# A nanobody against a Bacillales group-specific protein

The target, a group-specific protein from Bacillales or possibly one domain of it: MIPANIKVQIDEKALKQYIHEQLEQQIQHECLLVDVIKLAILLSMSQRFIEEEFLQDPRVRQFEVRKNKKRWYWYKETTEVIKQIIEDEWNK

The starting nanobody: QVQLQESGGGLVQAGGSLRLSCAASGTTVSDYSMGWYRQAPGKQREWVAGISRRGTLYYADFVKGRFTISRDNAKNTVFLQMNSLKPEDTAVYYCNRIRHGAGDRPLPWGKGTQVTVSS

The predicted pose of the binder on its target:
Amino acid sequence: MIPANIKVQIDEKALKQYIHEQLEQQIQHECLLVDVIKLAILLSMSQRFIEEEFLQDPRVRQFEVRKNKKRWYWYKETTEVIKQIIEDEWNK
Amino acid sequence: QVQLQESGGGLVQAGGSLRLSCAASGTTVSDYSMGWYRQAPGKQREWVAGISRRGTLYYADFVKGRFTISRDNAKNTVFLQMNSLKPEDTAVYYCNRIRHGAGDRPLPWGKGTQVTVSS
Repeated sequence: MIPANIKVQIDEKALKQYIHEQLEQQIQHECLLVDVIKLAILLSMSQRFIEEEFLQDPRVRQFEVRKNKKRWYWYKETTEVIKQIIEDEWNK
Repeated sequence: QVQLQESGGGLVQAGGSLRLSCAASGTTVSDYSMGWYRQAPGKQREWVAGISRRGTLYYADFVKGRFTISRDNAKNTVFLQMNSLKPEDTAVYYCNRIRHGAGDRPLPWGKGTQVTVSS
């Protein structure tokens, strides 16, 4: 039997904001694949430039996934290794 | 004339270790990002590990900490220490430069060194 006078005070705005933040974090952590167009946008580079500079490099290419003649890359691993390559090889 | 000579392969039991060597002549290995590759029968050659000109180490994801690449500039030689070997590591192993972009050409391939891991 539930007492009729129990009032549960939930700050609905705070709850929605919390849920929004958890969903955004989950989506960000759950982003698995990027295609060549998205990768170029993430790097602020042209598709041709990343093709010539990174996508033929075996350190990057190991994360390539192909289906129906389209290419995708594992998001986390690819961006991490590209950053490492840039830190290691650029600004000599 | 550039030559790469791989050695150190052999037959080992699963869980065993091997150390591969890649001696270079006609070029200086520290001028390149150098790597190890392997090719099993009927499969494409795949990259295994790399060492950049600055000495940064890179590994293919399947290595999982089992292999270590190193370089001795005085001997003009690149090494691959292979531990915890598995039957799926069976392949001919080759060294060569890592290509950074489309304009980088491979060095002449050596004969490779056979690694055979029995179960």

The target site is mostly helical and rich in acids. One stretch runs from Glu52 to Phe63 and includes Pro58 and Arg59. The other runs from Val81 to Lys92 and includes Ile85, Asp88 and Glu89. The nanobody meets them with its three CDR loops and framework residues Trp47 and Asp61.

All structures and binding outcomes here are computed, and none has been measured. Numbering is sequential along each chain, with no antibody scheme, and residues belong to the binder unless marked as the target's. Each variant is built on and compared with the working design, the best so far.

## CDR1, CDR2 and the acidic surface

Ser33Glu and Arg53Tyr replace two partners of target Glu89, a hydrogen-bonding serine in CDR1 and a salt-bridging arginine in CDR2. The pair makes predicted binding much weaker. No reliable complex emerges, plausibly because an acid arrives beside target Glu89 just as a positive charge leaves.

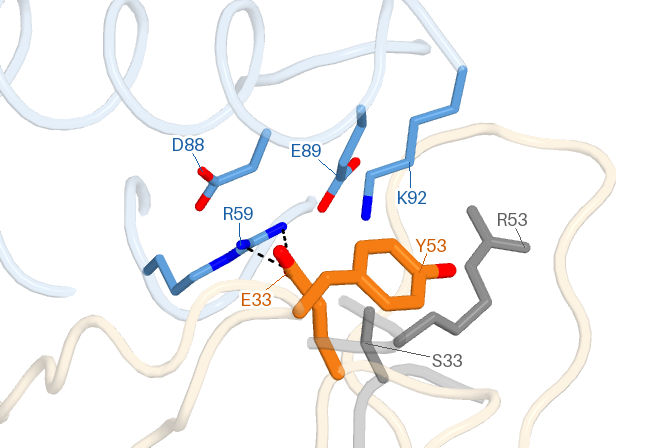
Ser33Glu and Arg53Tyr near target Asp88 and Glu89, with old side chains gray, new ones orange and target residues blue. The close-ups each come from a single predicted structure, whose polar contacts are dashed; the text counts only contacts that most of the models share.

Ser52Gly removes a hydrogen bond to target Asp88, while Ala102Arg lengthens a CDR3 residue that only grazes target Glu52. The combination seems favorable to predicted binding and becomes the working design. Arg102 lies against target Glu52 with a backbone-to-backbone hydrogen bond, and Arg53 and Arg54 gain hydrogen bonds along target residues 87 to 89. Glycine may let CDR2 settle while arginine suits the acidic surface, but their shares cannot be separated.

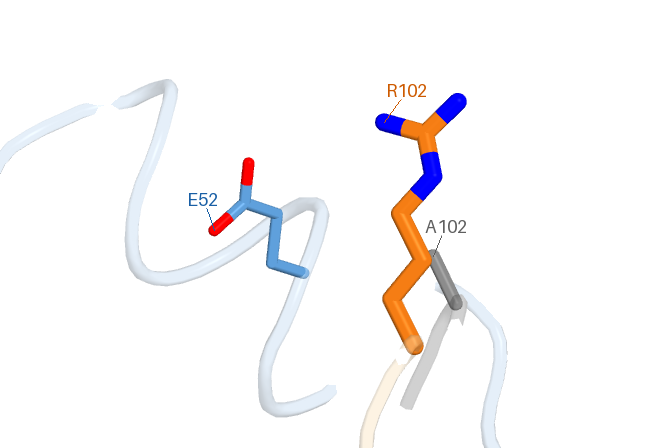
Ala102Arg beside target Glu52.

Arg53Ser and Arg54Tyr remove the salt bridge to target Glu89 and side chains that hydrogen-bond to the target backbone at residues 87 to 89. My read is a large loss in predicted affinity. Ser53 bonds to target Lys92 and Tyr54 rests on target Asp88, but the binder shifts and His100 leaves target Glu53 and Phe54. The arginines may help position the whole nanobody.

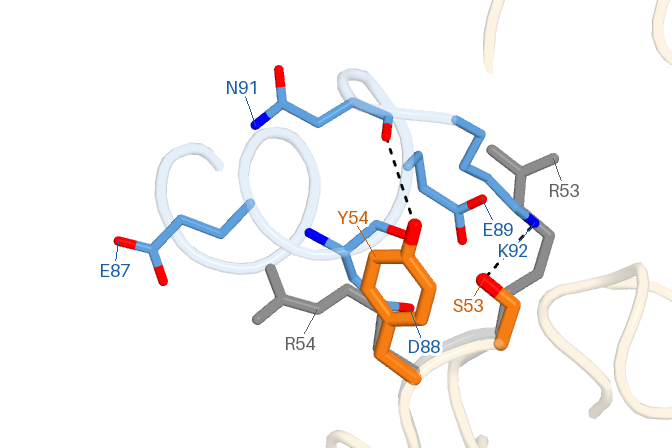
Arg53Ser and Arg54Tyr near target Asp88, Glu89 and Lys92.

Gly52Ser and Gly101Arg add side chains where glycines lightly brush the target, the first at Asp88 and the second at Glu52 and Glu53. With these changes, predicted affinity stays about level, and neither is kept. Ser52 regains its bond to target Asp88 and Arg101 lies against target Glu53, but Arg53, Arg54 and His100 lose hydrogen bonds, perhaps offsetting the gains.

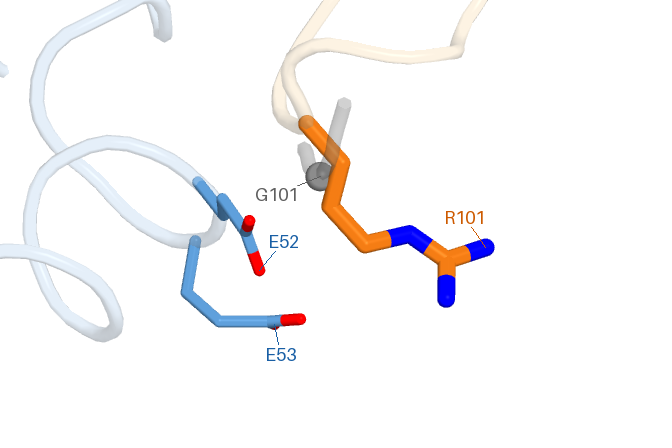
Gly101Arg beside target Glu52 and Glu53.

Ser33Glu with Arg54Tyr replaces the serine bonded to target Glu89 and the arginine against target Glu87 and Asp88. This makes modelled binding much weaker, with no dependable pose. Both changes make the binder more negative opposite an acidic patch, a likely cause.

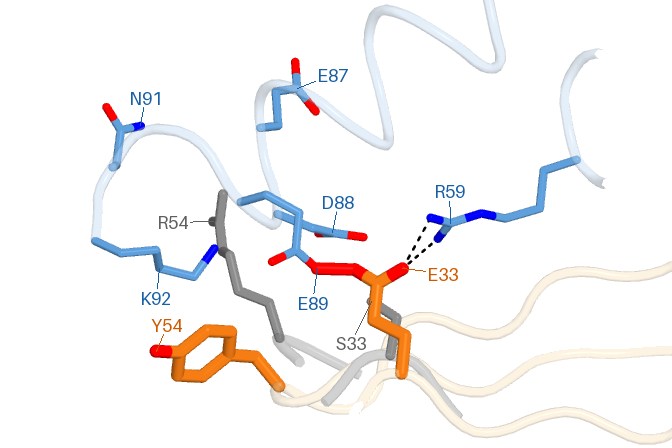
Ser33Glu and Arg54Tyr near target Glu87, Asp88 and Glu89.

## CDR3 and CDR2 around target Asp57 and Arg59

His100Lys changes a CDR3 histidine that hydrogen-bonds to target Glu53 and Asp57 and contacts target Phe54, Ile85 and Glu89. In this working design it appears unfavorable to predicted binding. Lys100 touches target Asp57 and forms a salt bridge with target Glu89, while Arg53 loses its own bridge to that acid. Lysine may be giving up the histidine's broad contacts merely to take over an existing charge pair.

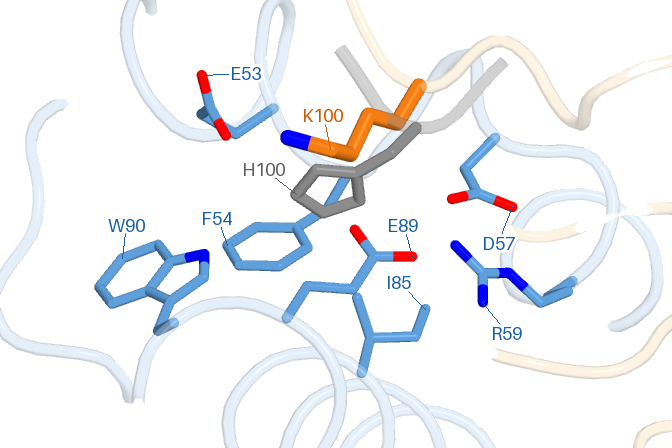
His100Lys among target Glu53, Phe54, Asp57, Ile85 and Glu89.

Gly52Tyr and Arg54His put rings in place of the glycine near target Asp88 and the arginine against target Glu87 and Asp88. I read this as a large drop in expected affinity. Tyr52 reaches target Asp57 and Arg59, His54 lies on target Glu89, and Ser33 and Arg53 lose their bonds to that glutamate. The tyrosine's bulk may push CDR2 out of place.

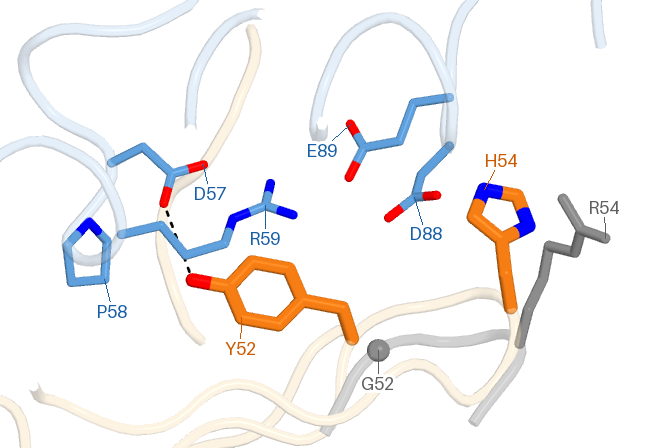
Gly52Tyr and Arg54His near target Asp57, Arg59, Asp88 and Glu89, with the old binder laid onto the new pose.

Tyr58Phe removes the hydroxyl from a CDR2 ring that lies on target Arg59, Val81 and Gln84 and hydrogen-bonds to target Asp88 and the Gln84 backbone. Predicted affinity increases, and the change joins the working design. Phe58 keeps the packing and adds target Ile85, while Thr56 engages target Asp88 more closely, although Arg53 loses its salt bridge. This largely nonpolar patch seems to suit a plain ring better than one carrying a hydroxyl.

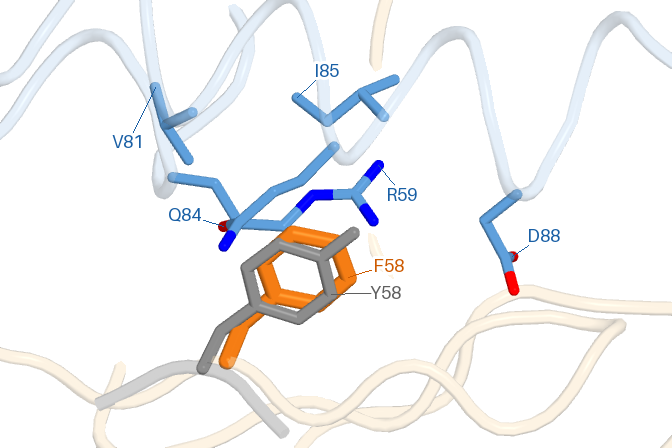
Tyr58Phe against target Arg59, Val81, Gln84, Ile85 and Asp88.

His100Lys returns in this new setting, where the histidine touches target Asp57 and hydrogen-bonds to target Glu89. It makes predicted binding no different and is not kept. Lys100 contacts the same residues, now with a salt bridge to target Glu89. The histidine has fewer contacts to lose here, which may explain the milder result.

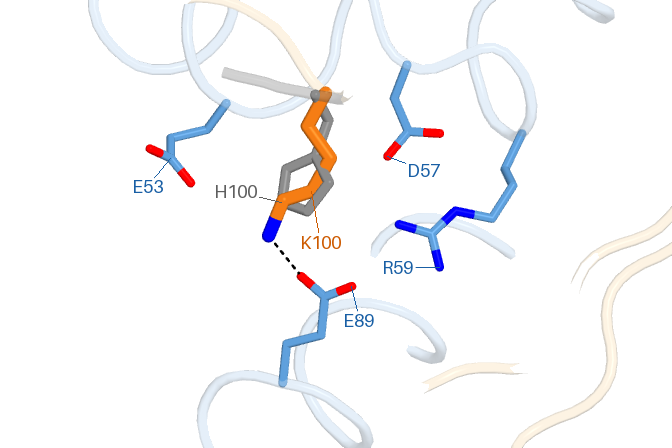
His100Lys near target Asp57, Arg59 and Glu89.

Phe58Ser removes the ring from target Arg59, Val81, Gln84 and Ile85, and Tyr59Leu changes a neighbor that skims target Gln62. The pair looks strongly unfavorable to computed binding. Ser58 reaches only target Arg59, Thr56 loses part of its hold on target Asp88, and Leu59 remains peripheral. Uncovering the nonpolar patch is the likelier cause.

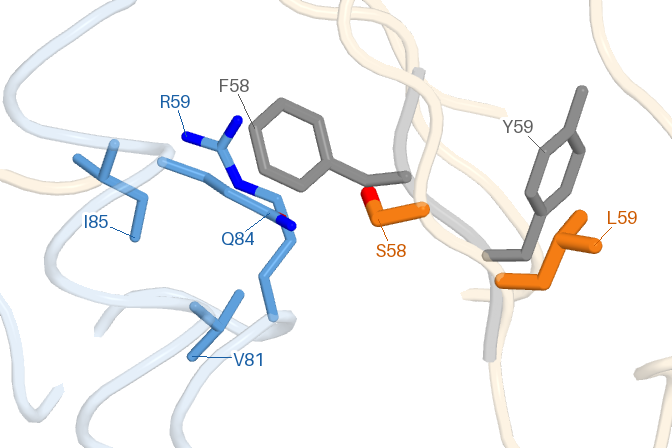
Phe58Ser and Tyr59Leu, with target Arg59, Val81, Gln84 and Ile85.

Arg54Asp and Arg102Asn replace one arginine against target Asp88 and Asn91 and another salt-bridged to target Glu52. My read is a steep fall in predicted affinity. Asp54 sits close to the like-charged target Asp88, Thr56 loses its bonds there, and Asn102 hardly reaches target Glu53. Repulsion and lost attraction probably both contribute.

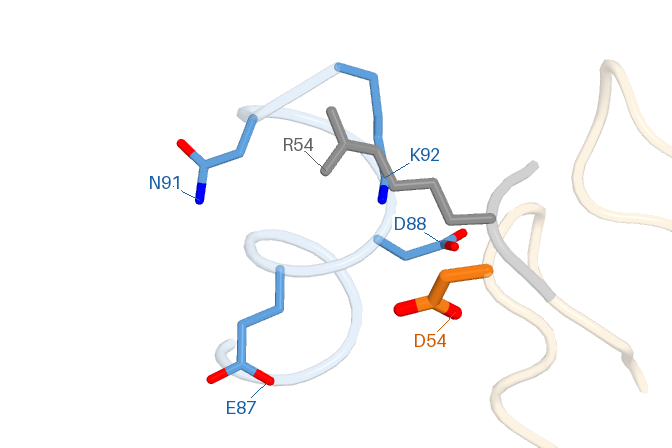
Arg54Asp near target Glu87, Asp88, Asn91 and Lys92.

Gly52Ser comes with Ile98Leu, changing the glycine near target Asp88 and a CDR3 isoleucine resting on target Pro58 and Arg59. Expected affinity decreases sharply. Ser52 bonds to target Asp88 as Arg53 and Arg54 lose backbone bonds to it, and Leu98 touches only target Arg59. Serine was tolerated alongside Gly101Arg, so leucine's shape or the combination may matter, but the contacts do not explain so large a loss.

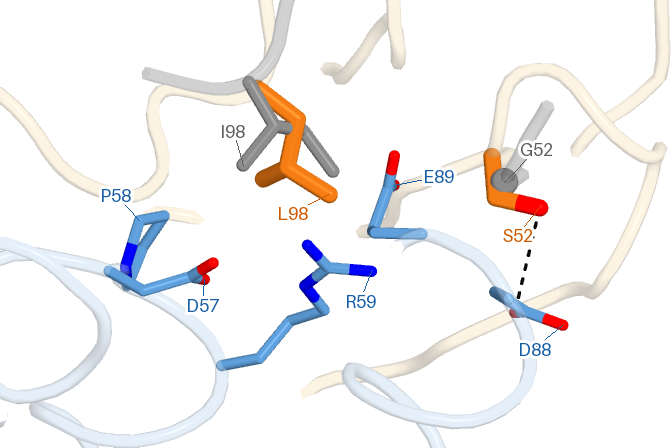
Gly52Ser and Ile98Leu near target Pro58, Arg59 and Asp88.

Ser33Tyr enlarges the serine bonded to target Glu89, and Phe58Leu replaces the ring on the patch around target Val81 and Ile85. Together they make predicted binding much weaker. Without a trustworthy pose, crowding at position 33 and poorer coverage at 58 are only possibilities.

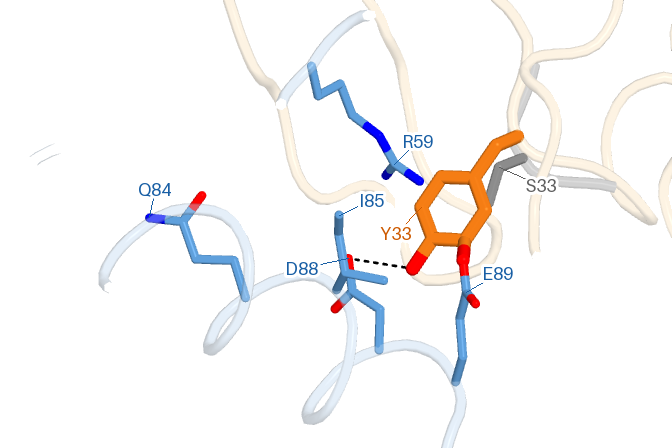
Ser33Tyr near target Arg59, Asp88 and Glu89.

Ile98Gln and His100Lys change the isoleucine on target Pro58 and Arg59 and the histidine contacting target Asp57 and Glu89. The pair appears favorable to predicted binding, and both enter the working design. Gln98 lies along target Arg59, Arg99 now covers target Pro58, and Lys100 bridges to target Glu89 despite the nearby positive charge of target Arg59. Lysine alone made no difference in the same background, so glutamine or its pairing with lysine seems responsible, perhaps by suiting these charged surroundings.

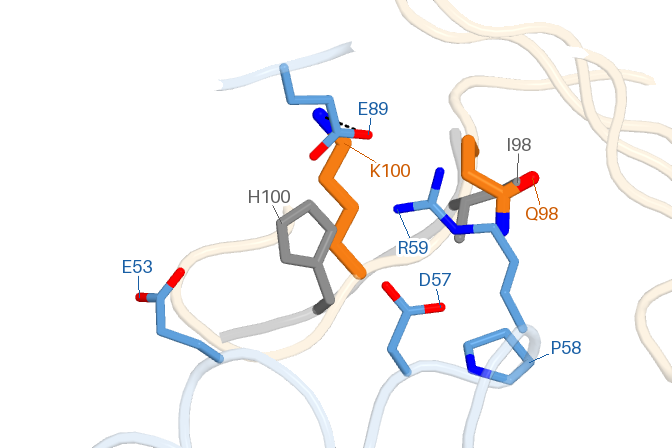
Ile98Gln and His100Lys near target Asp57, Pro58, Arg59 and Glu89.

## The contacts with target Pro58 and Asp88

Gly52Ile and Arg99Tyr replace the glycine near target Asp88 and the arginine on target Pro58. I read the result as a large loss in modelled affinity. No credible pose is found. As with tyrosine, position 52 may lack room for isoleucine, though Tyr99 could also contribute.

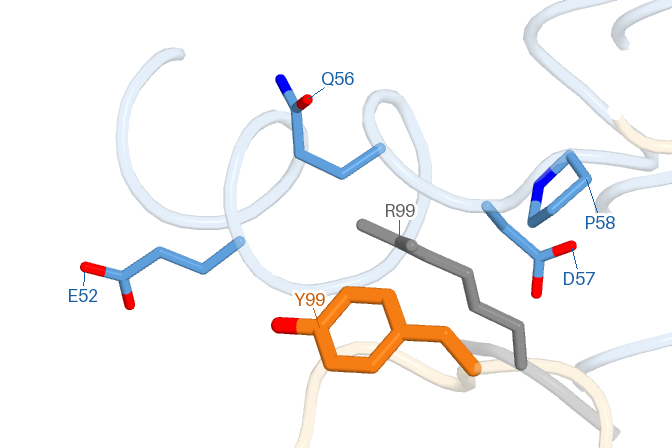
Arg99Tyr near target Gln56, Asp57 and Pro58.

Thr56Ser trims a residue hydrogen-bonded to target Asp88, and Arg102Lys changes one that bonds to the backbone of target Glu52 and bridges to target Glu53. Predicted affinity stays put, and the working design stands. Ser56 preserves the bonds and also touches target Gln84, while Lys102 keeps the backbone bond but loses the bridge. Retaining the hydroxyl and the positive charge may be enough.

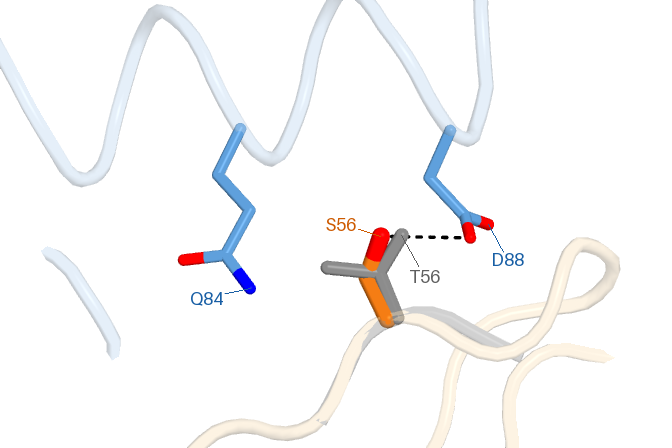
Thr56Ser beside target Gln84 and Asp88.

Phe58Ile and Arg99Ser replace the ring on the target's Val81 and Ile85 patch and the arginine on target Pro58. They make computed binding much weaker and leave no reliable complex. Both side chains shrink, so lost packing at either position is plausible.

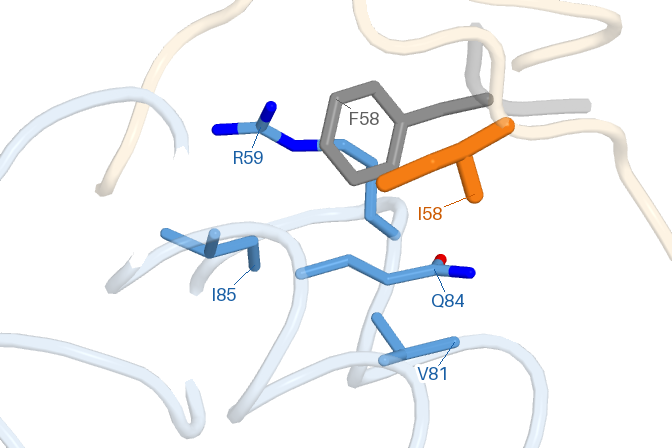
Phe58Ile near target Arg59, Val81, Gln84 and Ile85.

Arg53Met and Arg99His change an arginine now bonded to target Asp88 only through its own backbone and the arginine on target Pro58. The pair seems inconsequential for predicted binding and is not adopted. Met53 keeps the backbone bond and lies against target Glu89 and Lys92, while His99 still covers target Pro58. Neither charge appears essential at this stage.

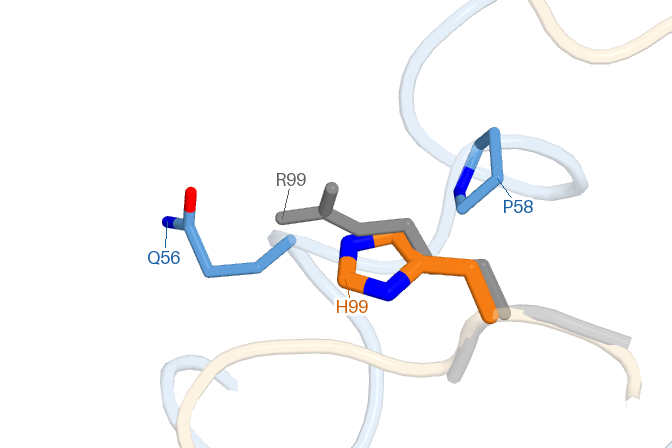
Arg99His beside target Gln56 and Pro58.

Arg54Tyr and Gln98Glu replace the arginine against target Asp88 and Lys92 and the glutamine along target Arg59. My read is a large decline in predicted affinity, with no dependable pose. Glutamate might have paired with target Arg59, but both changes make the binder more negative, which probably suits this acidic site poorly.

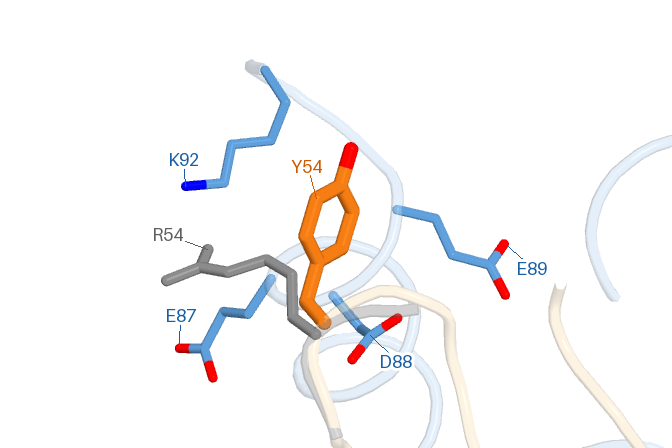
Arg54Tyr near target Glu87, Asp88, Glu89 and Lys92, with the variant laid onto the earlier design's pose.

## The whole interface

The best design carries Ser52Gly, Tyr58Phe, Ile98Gln, His100Lys and Ala102Arg. Its interface is modelled with confidence, and it is predicted to bind far better than the starting nanobody.

Its sequence: QVQLQESGGGLVQAGGSLRLSCAASGTTVSDYSMGWYRQAPGKQREWVAGIGRRGTLFYADFVKGRFTISRDNAKNTVFLQMNSLKPEDTAVYYCNRQRKGRGDRPLPWGKGTQVTVSS

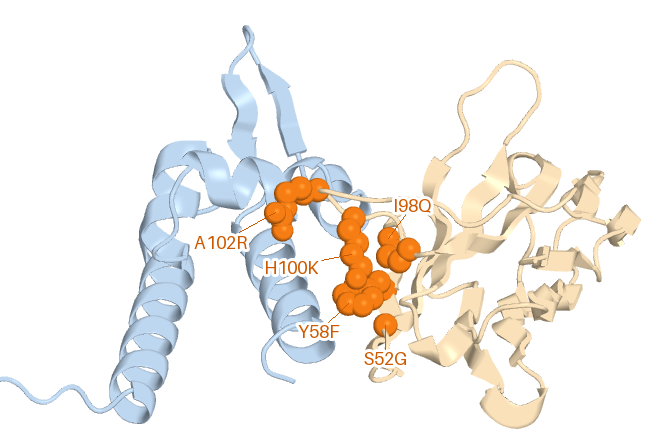
The final complex, with the target pale blue, the binder pale orange and side chains that differ from the start as orange spheres.

The predictions favor a CDR2 that surrounds target Asp88 with backbone hydrogen bonds from residues 53 to 56. That arrangement goes with a very small residue at 52, arginine at 54 and threonine or serine at 56, while 53 can take methionine. Position 58 favors phenylalanine across target Arg59, Val81, Gln84 and Ile85, the only gain traced to a single change. Framework Trp47 adds packing on target Pro58 and Arg59.

In CDR3, the predictions favor Gln98 along target Arg59 together with Lys100 facing target Glu89. Arginine or histidine at 99 covers target Pro58, and arginine or lysine at 102 sits by target Glu52 and Glu53.

They argue against adding acids at 33, 54 or 98, enlarging Ser33, placing bulk at 52, replacing Arg54 or giving up the ring at 58. Each warning comes from paired changes, so the individual costs remain uncertain.